# Minibinder variants against a bacterio-opsin activator HTH domain protein

The target is a bacterio-opsin activator HTH domain protein from Halobacteria.

Target sequence: MTEDTAADRESTTRDLYVVFEVDPSPESDCPLGDFDGRVDEIRQQFAGDDCHTDTTVQTSDCDCEPDSDCTEVVHTTSAVDESCPCTVFGEFGCVPELSAVTDERMVLETYLPDRDRLSELVDALKAVADGLRLRQLKRIDNGTTERGRHTATLDLFEVTEKQREAVTKAIGAGYYESPRETSLGELATDLDISKSALTQRLNSVESKLATAAFAEASADG

Starting binder sequence: SDAEFVFALLVLLVKIGGKYFKKQKGKKKKFAPLSFYLSVELSEEEVYDLLIPFLDKFPDIDIEIEVDFNNDGRVTITVTKTFNDDDDD

Predicted structure:
């Protein structure tokens, strides 16, 4: 072929990192889900219609040494088609990493340029999977890893329709911005209620959220 | 709509978190992340439509989002926020 390999070189940055949890379709029949041990590491490469993997598998109580874990690196070559979730990413210029696999579940990670590509990738993955969950989504410019975490569970709590309306309008009008983009008086007028009624509704929601979200954190910080 | 309400709640959680955090400690320090989740009835399209503007609204905040589409037709959205020192007023 002719003259111009340099013209094929493109470099762009990626702004998003995403982790998907995928329930694969039975038609995919990925051999990586058939291991009898714990899958610790997967290195994957596609070549044409073939998926090549080196899989590190841990097995407890293996035949070779009771009471110890055996580590094997197993090479698998399998034919793949459009039913395999891993093959979807290339269509969108994304490089997948298969970080976990069982007979019921695949965990796939990738970097994306923007939110439009996320939407397209989600749609494509759903077309080939029986289930799809978004496990992580974050901007990679803020990729600091945290130590430990304080988890508060906030199920759908009882928020009245009036409280719902008040919070939705307050957020949309910029009441919670810094600096504020509206006043309590203006917001109360827009909702056709008194300032005291509005305050009561907002404080009630804020109190419910703070109690649910920060009860454990307030105990011992 | 329900999506607008969920968006408003997520924004409110982030705003309260920062305010409540400053009051609780008195000093600006990094702390362990705090996770919240909401269990709501939303379609997948509605969920993605609210997540994109939410990330745009908090570009300076380290936020990790997890979404589970439960079998009962409910969606669990988990937001994990790292509270950093706040040099802005």
């Amino acid at each position: 072929m002719t003259e111009d390999t340099a013209a094929d070189r493109e470099s762009t940055t990626r702004d998003l990192y995403v982790v998907f949890e995928v329930d694969p379709s039975p038609e995919s029949d990925c051999p990586l889900g058939d291991f009898d041990g714990r899958v610790d590491e997967i290195r994957q490469q596609f070549a044409g219609d073939d998926c090549h993997t080196d899989t590190t598998v841990q097995t407890s109580d293996c035949d070779c040494e009771p009471d110890s874990d055996c580590t094997e690196v197993v090479h698998t070559t399998s034919a793949v088609d459009e039913s395999c979730p891993c093959t979807v990413f290339g269509e969108f210029g994304c490089v997948p990493e298969l970080s976990a696999v069982t007979d019921e579940r695949m965990v796939l990670e990738t970097y994306l340029p923007d939110r439009d590509r996320l939407s397209e990738l989600v749609d494509a993955l759903k077309a080939v999977a029986d289930g799809l969950r978004l496990r992580q989504l974050k901007r990679i410019d803020n990729g600091t890893t945290e130590r430990g975490r304080h988890t508060a569970t906030l199920d759908l709590f009882e928020v009245t329709e009036k409280q719902r309306e008040a919070v939705t309008k307050a957020i949309g009008a910029g009441y919670y911005e810094s600096p504020r983009e509206t006043s309590l008086g203006e917001l109360a007028t827009d909702l056709d209620i008194s300032k005291s009624a509005l305050t009561q509704r907002l404080n009630s929601v804020e109190s419910k959220l703070a109690t649910a979200a920060f009860a454990e954190a307030s105990a011992d910080g | 709509s329900d999506a607008e309400f969920v968006f408003a709640l997520l924004v409110l959680l982030v705003k309260i978190g920062g305010k409540y955090f400053k009051k609780q400690k008195g000093k600006k320090k990094k702390f362990a992340p705090l996770s919240f989740y909401l269990s709501v009835e939303l379609s997948e399209e509605e969920v993605y439509d609210l997540l994109i503007p939410f990330l745009d609204k908090f570009p300076d905040i380290d936020i990790e989002i997890e979404v589970d589409f439960n079998n009962d037709g409910r969606v669990t959205i988990t937001v994990t926020k790292t509270f950093n020192d706040d040099d802005d007023d």

All structures and all changes in binding described here are computed predictions, and none has been checked by experiment.

## 1. L12R, L13M, L51Y, R74H

The binder mutations L12R, L13M, L51Y and R74H rank worse than the starting design and are dropped. The model finds no reliable placement for this variant. Originally, L12 in helix 1 lies against target Y176, E206 and L209, and L13 also meets target L209, while L51 and R74 are peripheral. Putting a charge into this largely nonpolar patch is a plausible cause, although no mutation is tested alone.

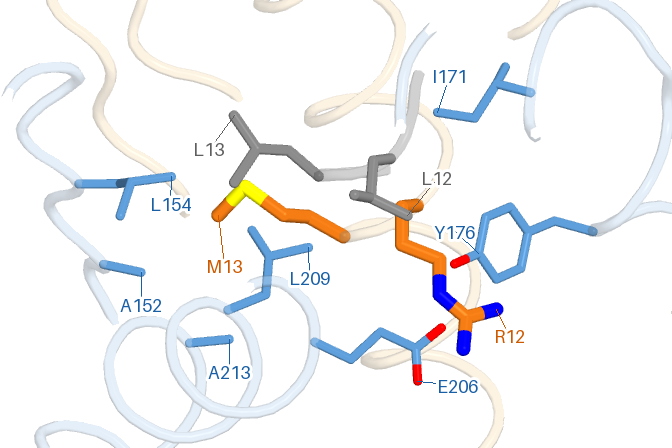
Binder mutations L12R and L13M with target Y176, E206 and L209; old side chains are gray, new ones orange and target residues blue. Dashes in these pictures mark polar contacts in a single prediction; the text follows the consensus of the predictions, so the two can differ.

## 2. L12R, Y48L, D60L, T80Y

Combining L12R, Y48L, D60L and T80Y gives a predicted loss, so the starting design stays. Again, no dependable complex emerges. The recurrence of L12R adds to the suspicion against it, but the variant also alters Y48 in helix 2, which rests on target V122, and T80 in strand 3, which meets target R149.

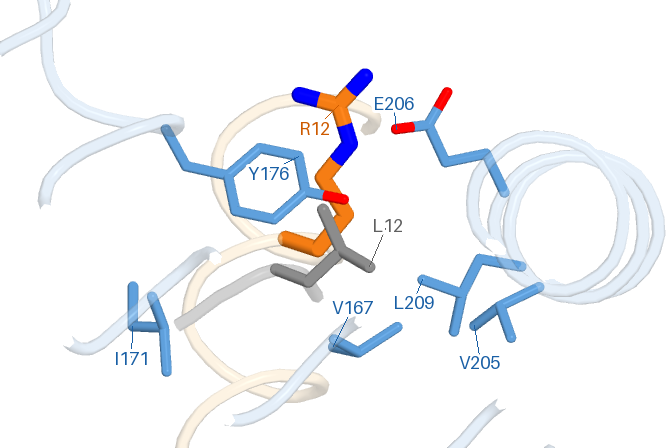
Binder mutation L12R with target I171, Y176, E206 and L209.

## 3. L12V, L34K, E44P

With L12V, L34K and E44P, the binder is less likely to bind, by the model, and the set is discarded. Its position on the target becomes uncertain, and each mutation could contribute. Valine shortens side chain 12, and lysine brings charge to strand 1 where L34 touched target H150 and F214. Proline cannot replace the salt bridge from E44 to target K126 and may distort helix 2.

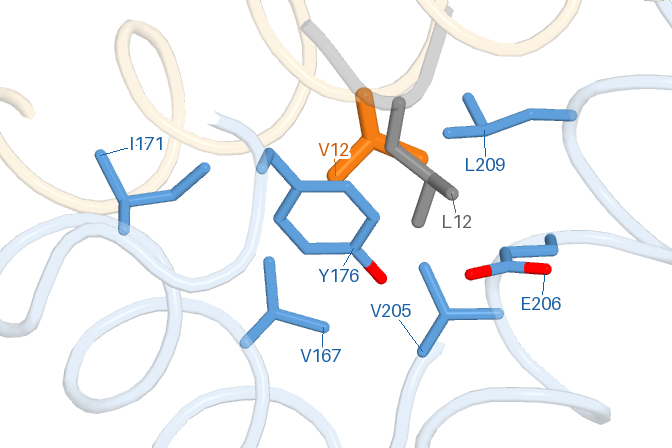
Binder mutation L12V with target V167, Y176 and L209.

## 4. L9D, V11R, P59S

The variant carrying L9D, V11R and P59S comes out behind in the prediction and is not kept. No binding arrangement can be trusted. In helix 1, L9 had covered target L209 and V11 target I171, whereas loop residue P59 hardly reached the target. Placing charges against these hydrocarbon side chains probably costs more than the loop change.

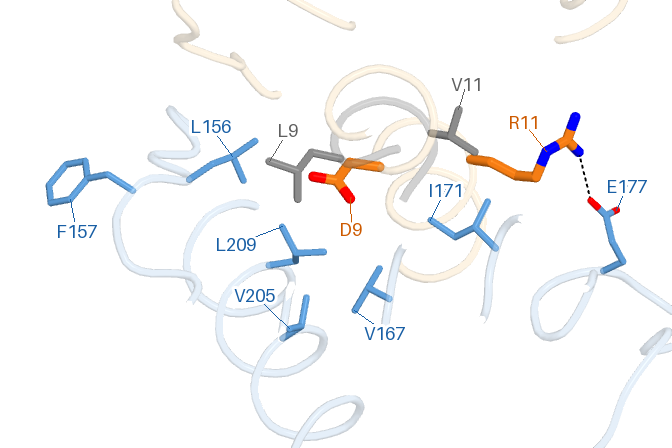
Binder mutations L9D and V11R with target I171 and L209.

## 5. Y37D, F69Y

Y37D with F69Y ranks better and becomes the working design. In strand 2, F69 only grazed target L132, but Y69 lies against target R133 and L134 and hydrogen-bonds to the L134 backbone, a bond its added hydroxyl could supply. In strand 1, D37 keeps the backbone hydrogen bond to target L154 and adds one to A152. The binder also shifts, bringing its E44 into a salt bridge with target R133, so credit cannot be assigned to either mutation.

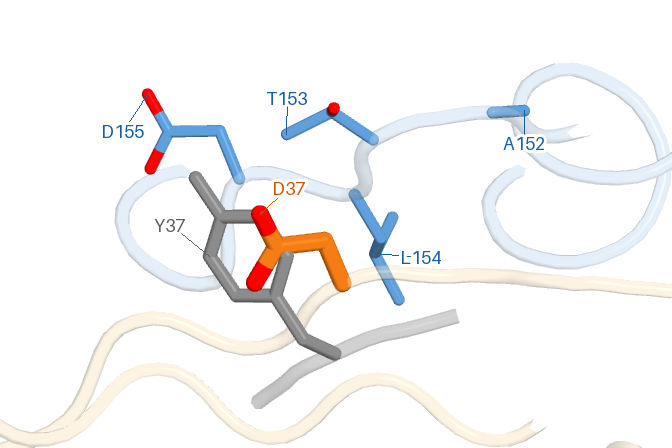
Binder mutation Y37D with target A152, T153 and L154.

## 6. D2E, F5L, D56H

D2E, F5L and D56H together bring a predicted loss and are set aside. The longer E2 gains a salt bridge with target R164, but H56 in helix 2 gives up the one D56 made with target R115. In helix 1, L5 no longer reaches target V159, and A8 loses target V167 and T168. These losses appear to outweigh the new charge pair.

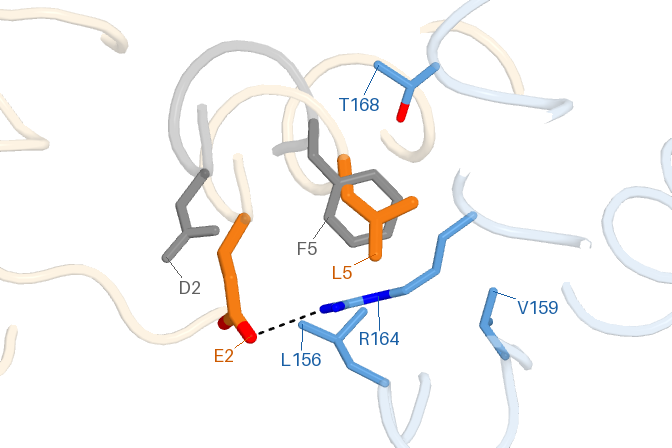
Binder mutations F5L and D2E with target V159 and R164.

## 7. L9F, E44D

The pair L9F and E44D comes out ahead in the prediction and is carried forward. F9 retains the leucine's contacts with target L156 and L209 and extends to L154 and V205, while binder L12 gains target I171. D44 preserves the salt bridge with target R133. Fuller coverage of a hydrophobic surface by the aromatic ring is the likelier explanation.

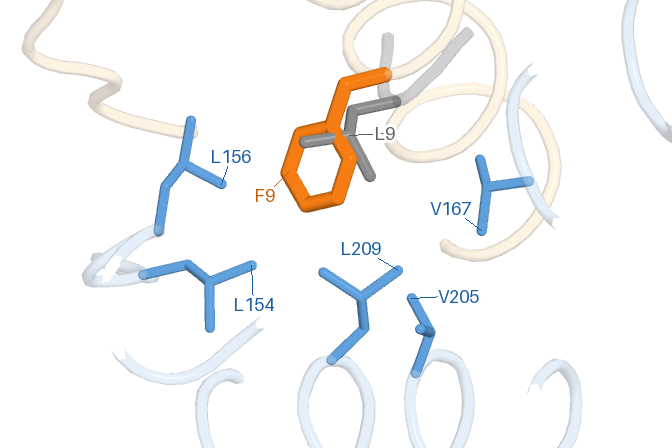
Binder mutation L9F with target L154, L156, V205 and L209.

## 8. V11A

V11A alone ranks far worse, and valine is retained. The model can no longer place the binder with any certainty. V11 had leaned on target I171, and alanine lacks the methyl branches for that contact. This small hydrophobic contact seems important, although an effect on the binder's own fold cannot be excluded.

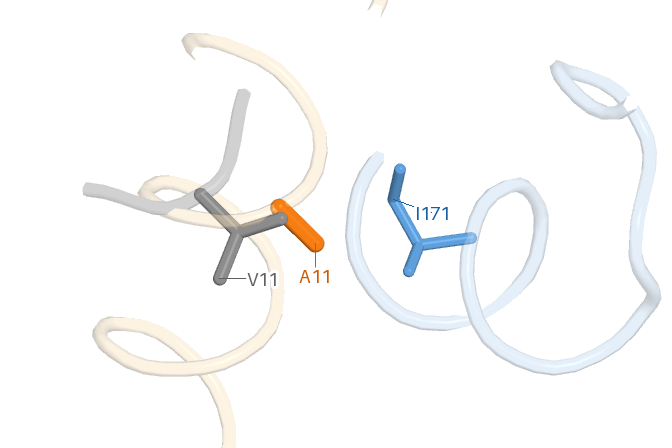
Binder mutation V11A with target I171.

## 9. E66R

The single mutation E66R is a predicted gain and joins the working design. E66 in strand 2 lay against target Q136, and arginine keeps that contact while adding a hydrogen bond. Removing a negative charge may also suit this generally acidic target. The gain comes despite binder L38, L51 and L55 losing contacts with target leucines.

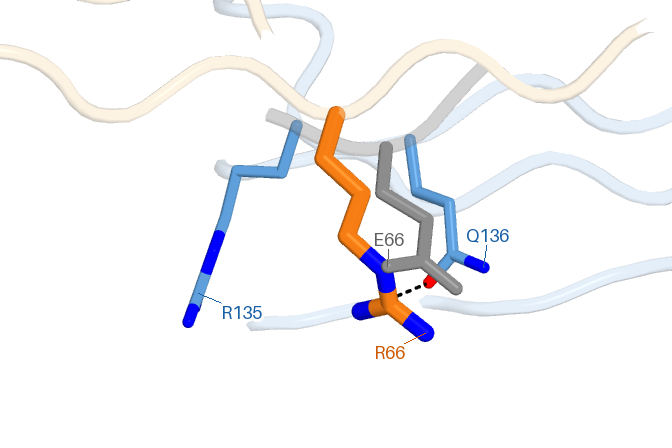
Binder mutation E66R with target R135 and Q136.

## 10. K19R, S35T

K19R plus S35T makes the variant less likely to bind, by the model, and neither is adopted. R19 in helix 1 reaches target Y176, where lysine had no lasting partner. In strand 1, however, S35 made backbone hydrogen bonds with target A152 and L154, and T35 only skims that stretch. Looser strand pairing may explain the result.

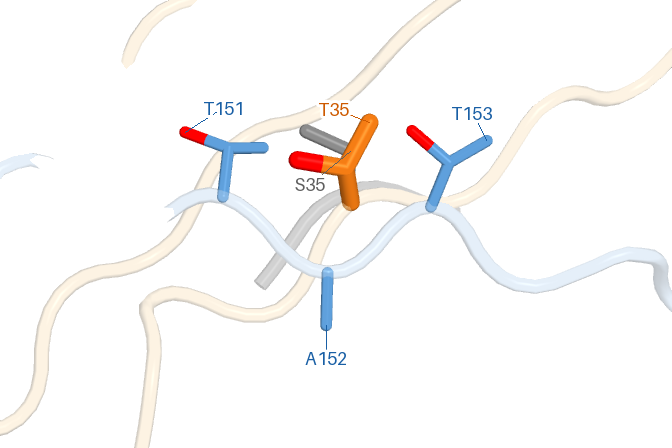
Binder mutation S35T with target T151, A152 and T153.

## 11. Y20T, Y48M

The variant with Y20T and Y48M ranks worse, leaving the working design unchanged. Position 20 in helix 1 trades target A210 for F214. Y48 had spanned target V122, K126, L132 and L134, whereas methionine holds only the leucines. Binder L38, L51 and L55 recover their contacts, but apparently not enough to offset removing the aromatic rings.

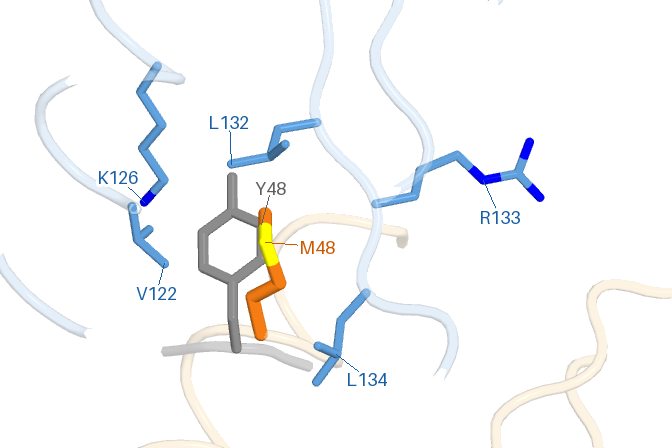
Binder mutation Y48M with target V122, K126, L132 and L134.

## 12. A32Q, Y48F, K57N, D60R

A32Q, Y48F, K57N and D60R come out behind in the prediction and are dropped. F48 gains target F20 and R133 but loses K126, and binder I52 leaves target S119. The other mutated positions have little contact before or after. The tyrosine hydroxyl may matter, but the contacts do not clearly explain the result.

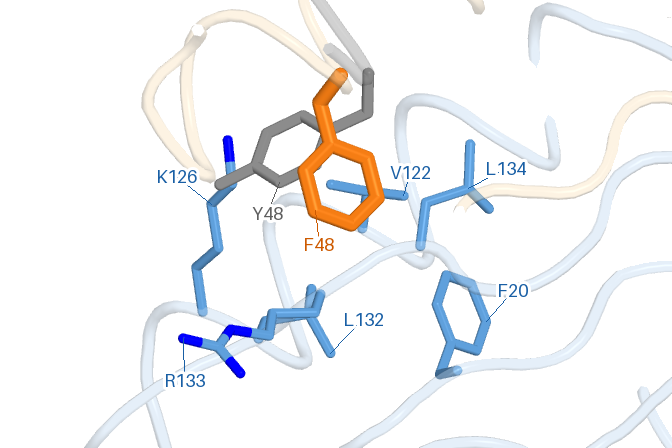
Binder mutation Y48F with target F20, V122, K126 and L134.

## 13. L34V, D60K, E64D

L34V, D60K and E64D yield a predicted gain and pass into the working design. Their own contacts are unchanged: V34 meets target A213, K60 brushes target R139, and D64 hydrogen-bonds to target Q136. Elsewhere, binder I16, F36 and F83 gain target A210, A212 and A213, respectively. The benefit may be indirect, through closer seating on this alanine-rich target helix.

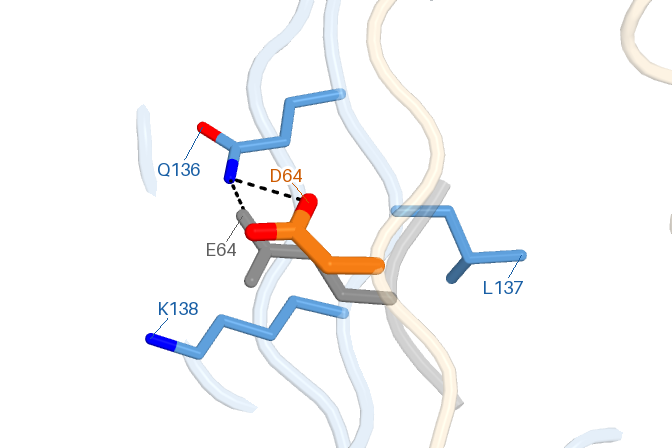
Binder mutation E64D with target Q136 and K138.

## 14. F5M, A32V, S35G, Y48W

Introducing F5M, A32V, S35G and Y48W ranks worse, and all are discarded. W48 keeps the tyrosine's partners, adds target F20 and R133, and hydrogen-bonds to the target L132 backbone. G35 bonds to the backbone of target A152. Yet the binder shifts: M5 exchanges target V159 for L156, and A8 loses target V167 and T168. Local gains may come at the expense of helix 1, and glycine may loosen strand 1.

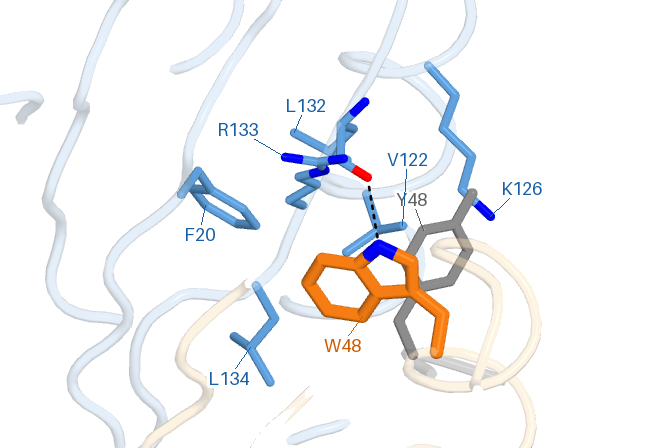
Binder mutation Y48W with target F20, V122, L132 and R133.

## 15. D44E, Y48M

D44E with Y48M is a predicted loss and is not carried forward. E44 maintains the salt bridge with target R133, while M48 loses target K126 and L132. Binder F5 and A8 also lose target V159 and V167. Methionine again covers less surface than tyrosine, making it the stronger suspect.

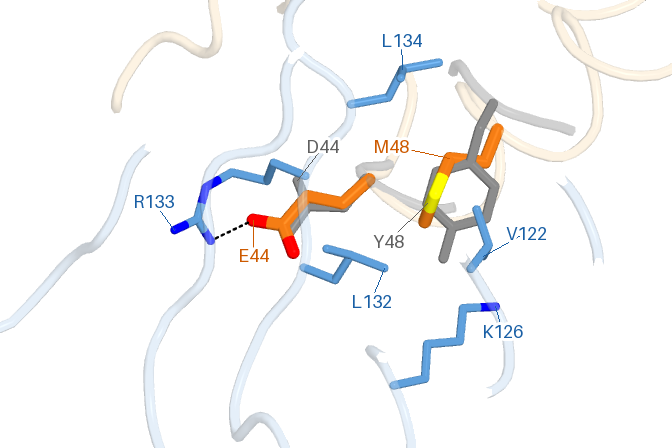
Binder mutations Y48M and D44E with target K126, L132 and R133.

## 16. K60D, V67A

With K60D and V67A, the variant comes out far behind in the prediction, so the working design stands. A67 in strand 2 keeps its backbone hydrogen bond with target R135, and position 60 loses only a faint contact. Binder D37 and L38, however, separate from target F157. These changes do not readily explain so large a drop. Because earlier working designs tolerated D60, the smaller, less strand-favoring alanine is the likelier cause.

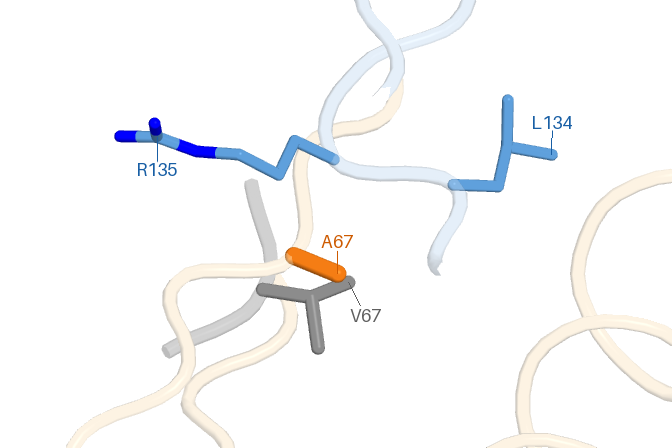
Binder mutation V67A with target L134 and R135.

## 17. K15H, I16V, D37I, D62P

K15H, I16V, D37I and D62P make the variant more likely to bind, by the model, and it becomes the working design. P62 rests against target D141, removing the like-charge pairing of D62. I37 keeps the backbone bond to target F157 and offers target L156 a nonpolar neighbor. In helix 1, V16 adds target L209, L12 gains target V205 and E206, and F7 gains target I171. H15 stays on target Y176 but gives up the salt bridge with E177. Less repulsion and better hydrophobic contact plausibly share the credit.

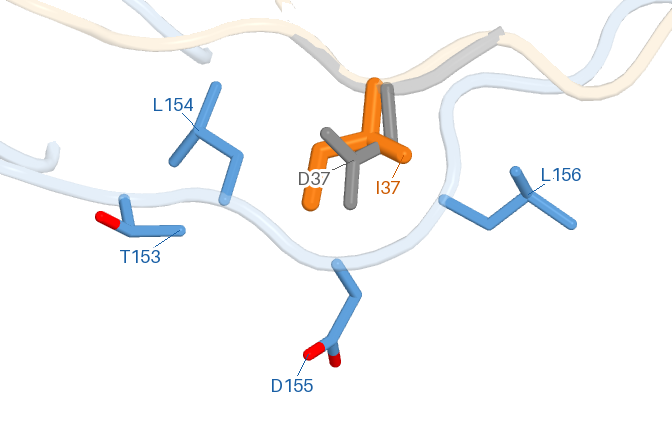
Binder mutation D37I with target T153, L154, D155 and L156.

## 18. K19L, R66H, F83M

The set K19L, R66H and F83M ranks worse and is not adopted. L19 loses the salt bridge that K19 now makes with target E206, and M83 in the terminal loop loses target A213. H66 hydrogen-bonds to target Q136, which R66 by this stage only touches, so that bond is evidently not sufficient. The lost charge pair and aromatic contact may account for the drop.

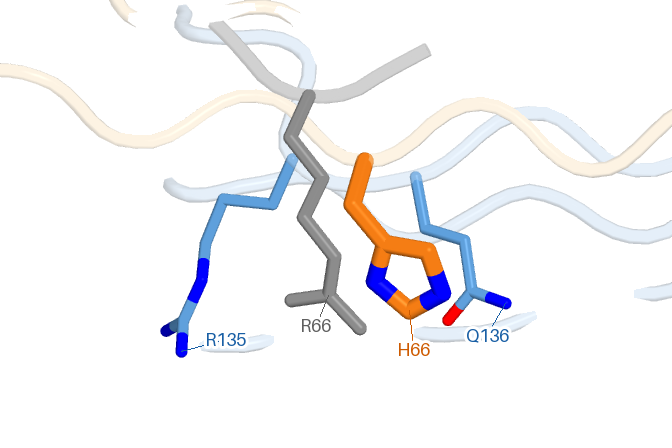
Binder mutation R66H with target R135 and Q136.

## Final design and target preferences

Variant 17 is the best overall, ranking far better than the start, with a confidently modelled interface. It carries L9F, K15H, I16V, L34V, Y37I, E44D, D60K, D62P, E64D, E66R and F69Y.

Final binder sequence: SDAEFVFAFLVLLVHVGGKYFKKQKGKKKKFAPVSFILSVELSDEEVYDLLIPFLDKFPKIPIDIRVDYNNDGRVTITVTKTFNDDDDD

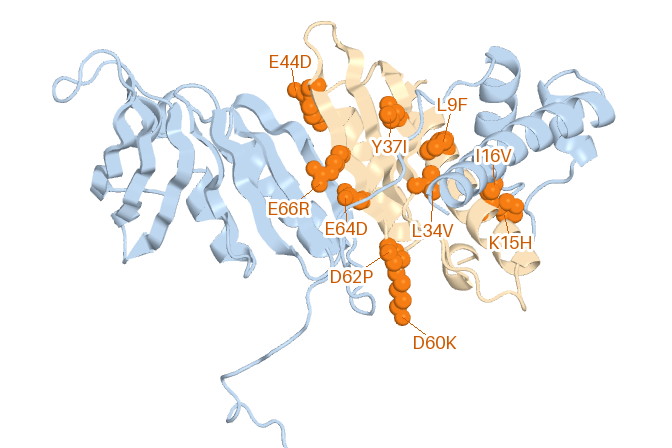
The final complex, with the target pale blue, the binder pale orange and side chains that differ from the start as orange spheres.

The predictions favor a nonpolar face on binder helix 1, with F5, F9, V11, L12 and V16 covering target V159, F157, V167, I171 and L209. They also favor backbone pairing on both sides, from binder S35 and I37 to target A152, L154 and F157, and from binder I63, I65 and V67 to target R139, L137 and R135. Tyrosines suit binder positions 48 and 69, near target L134, and arginine is preferred to glutamate at 66. Salt bridges complete the interface, joining binder D2, K19, D44, D56 and K57 to target R164, E206, R133, R115 and E177, respectively.

The predictions disfavor alanine at binder position 11 most clearly. Evidence from combined mutations also argues against charges at 9, 11 or 12, alanine at 67, replacing Y48, and an acid facing target D141.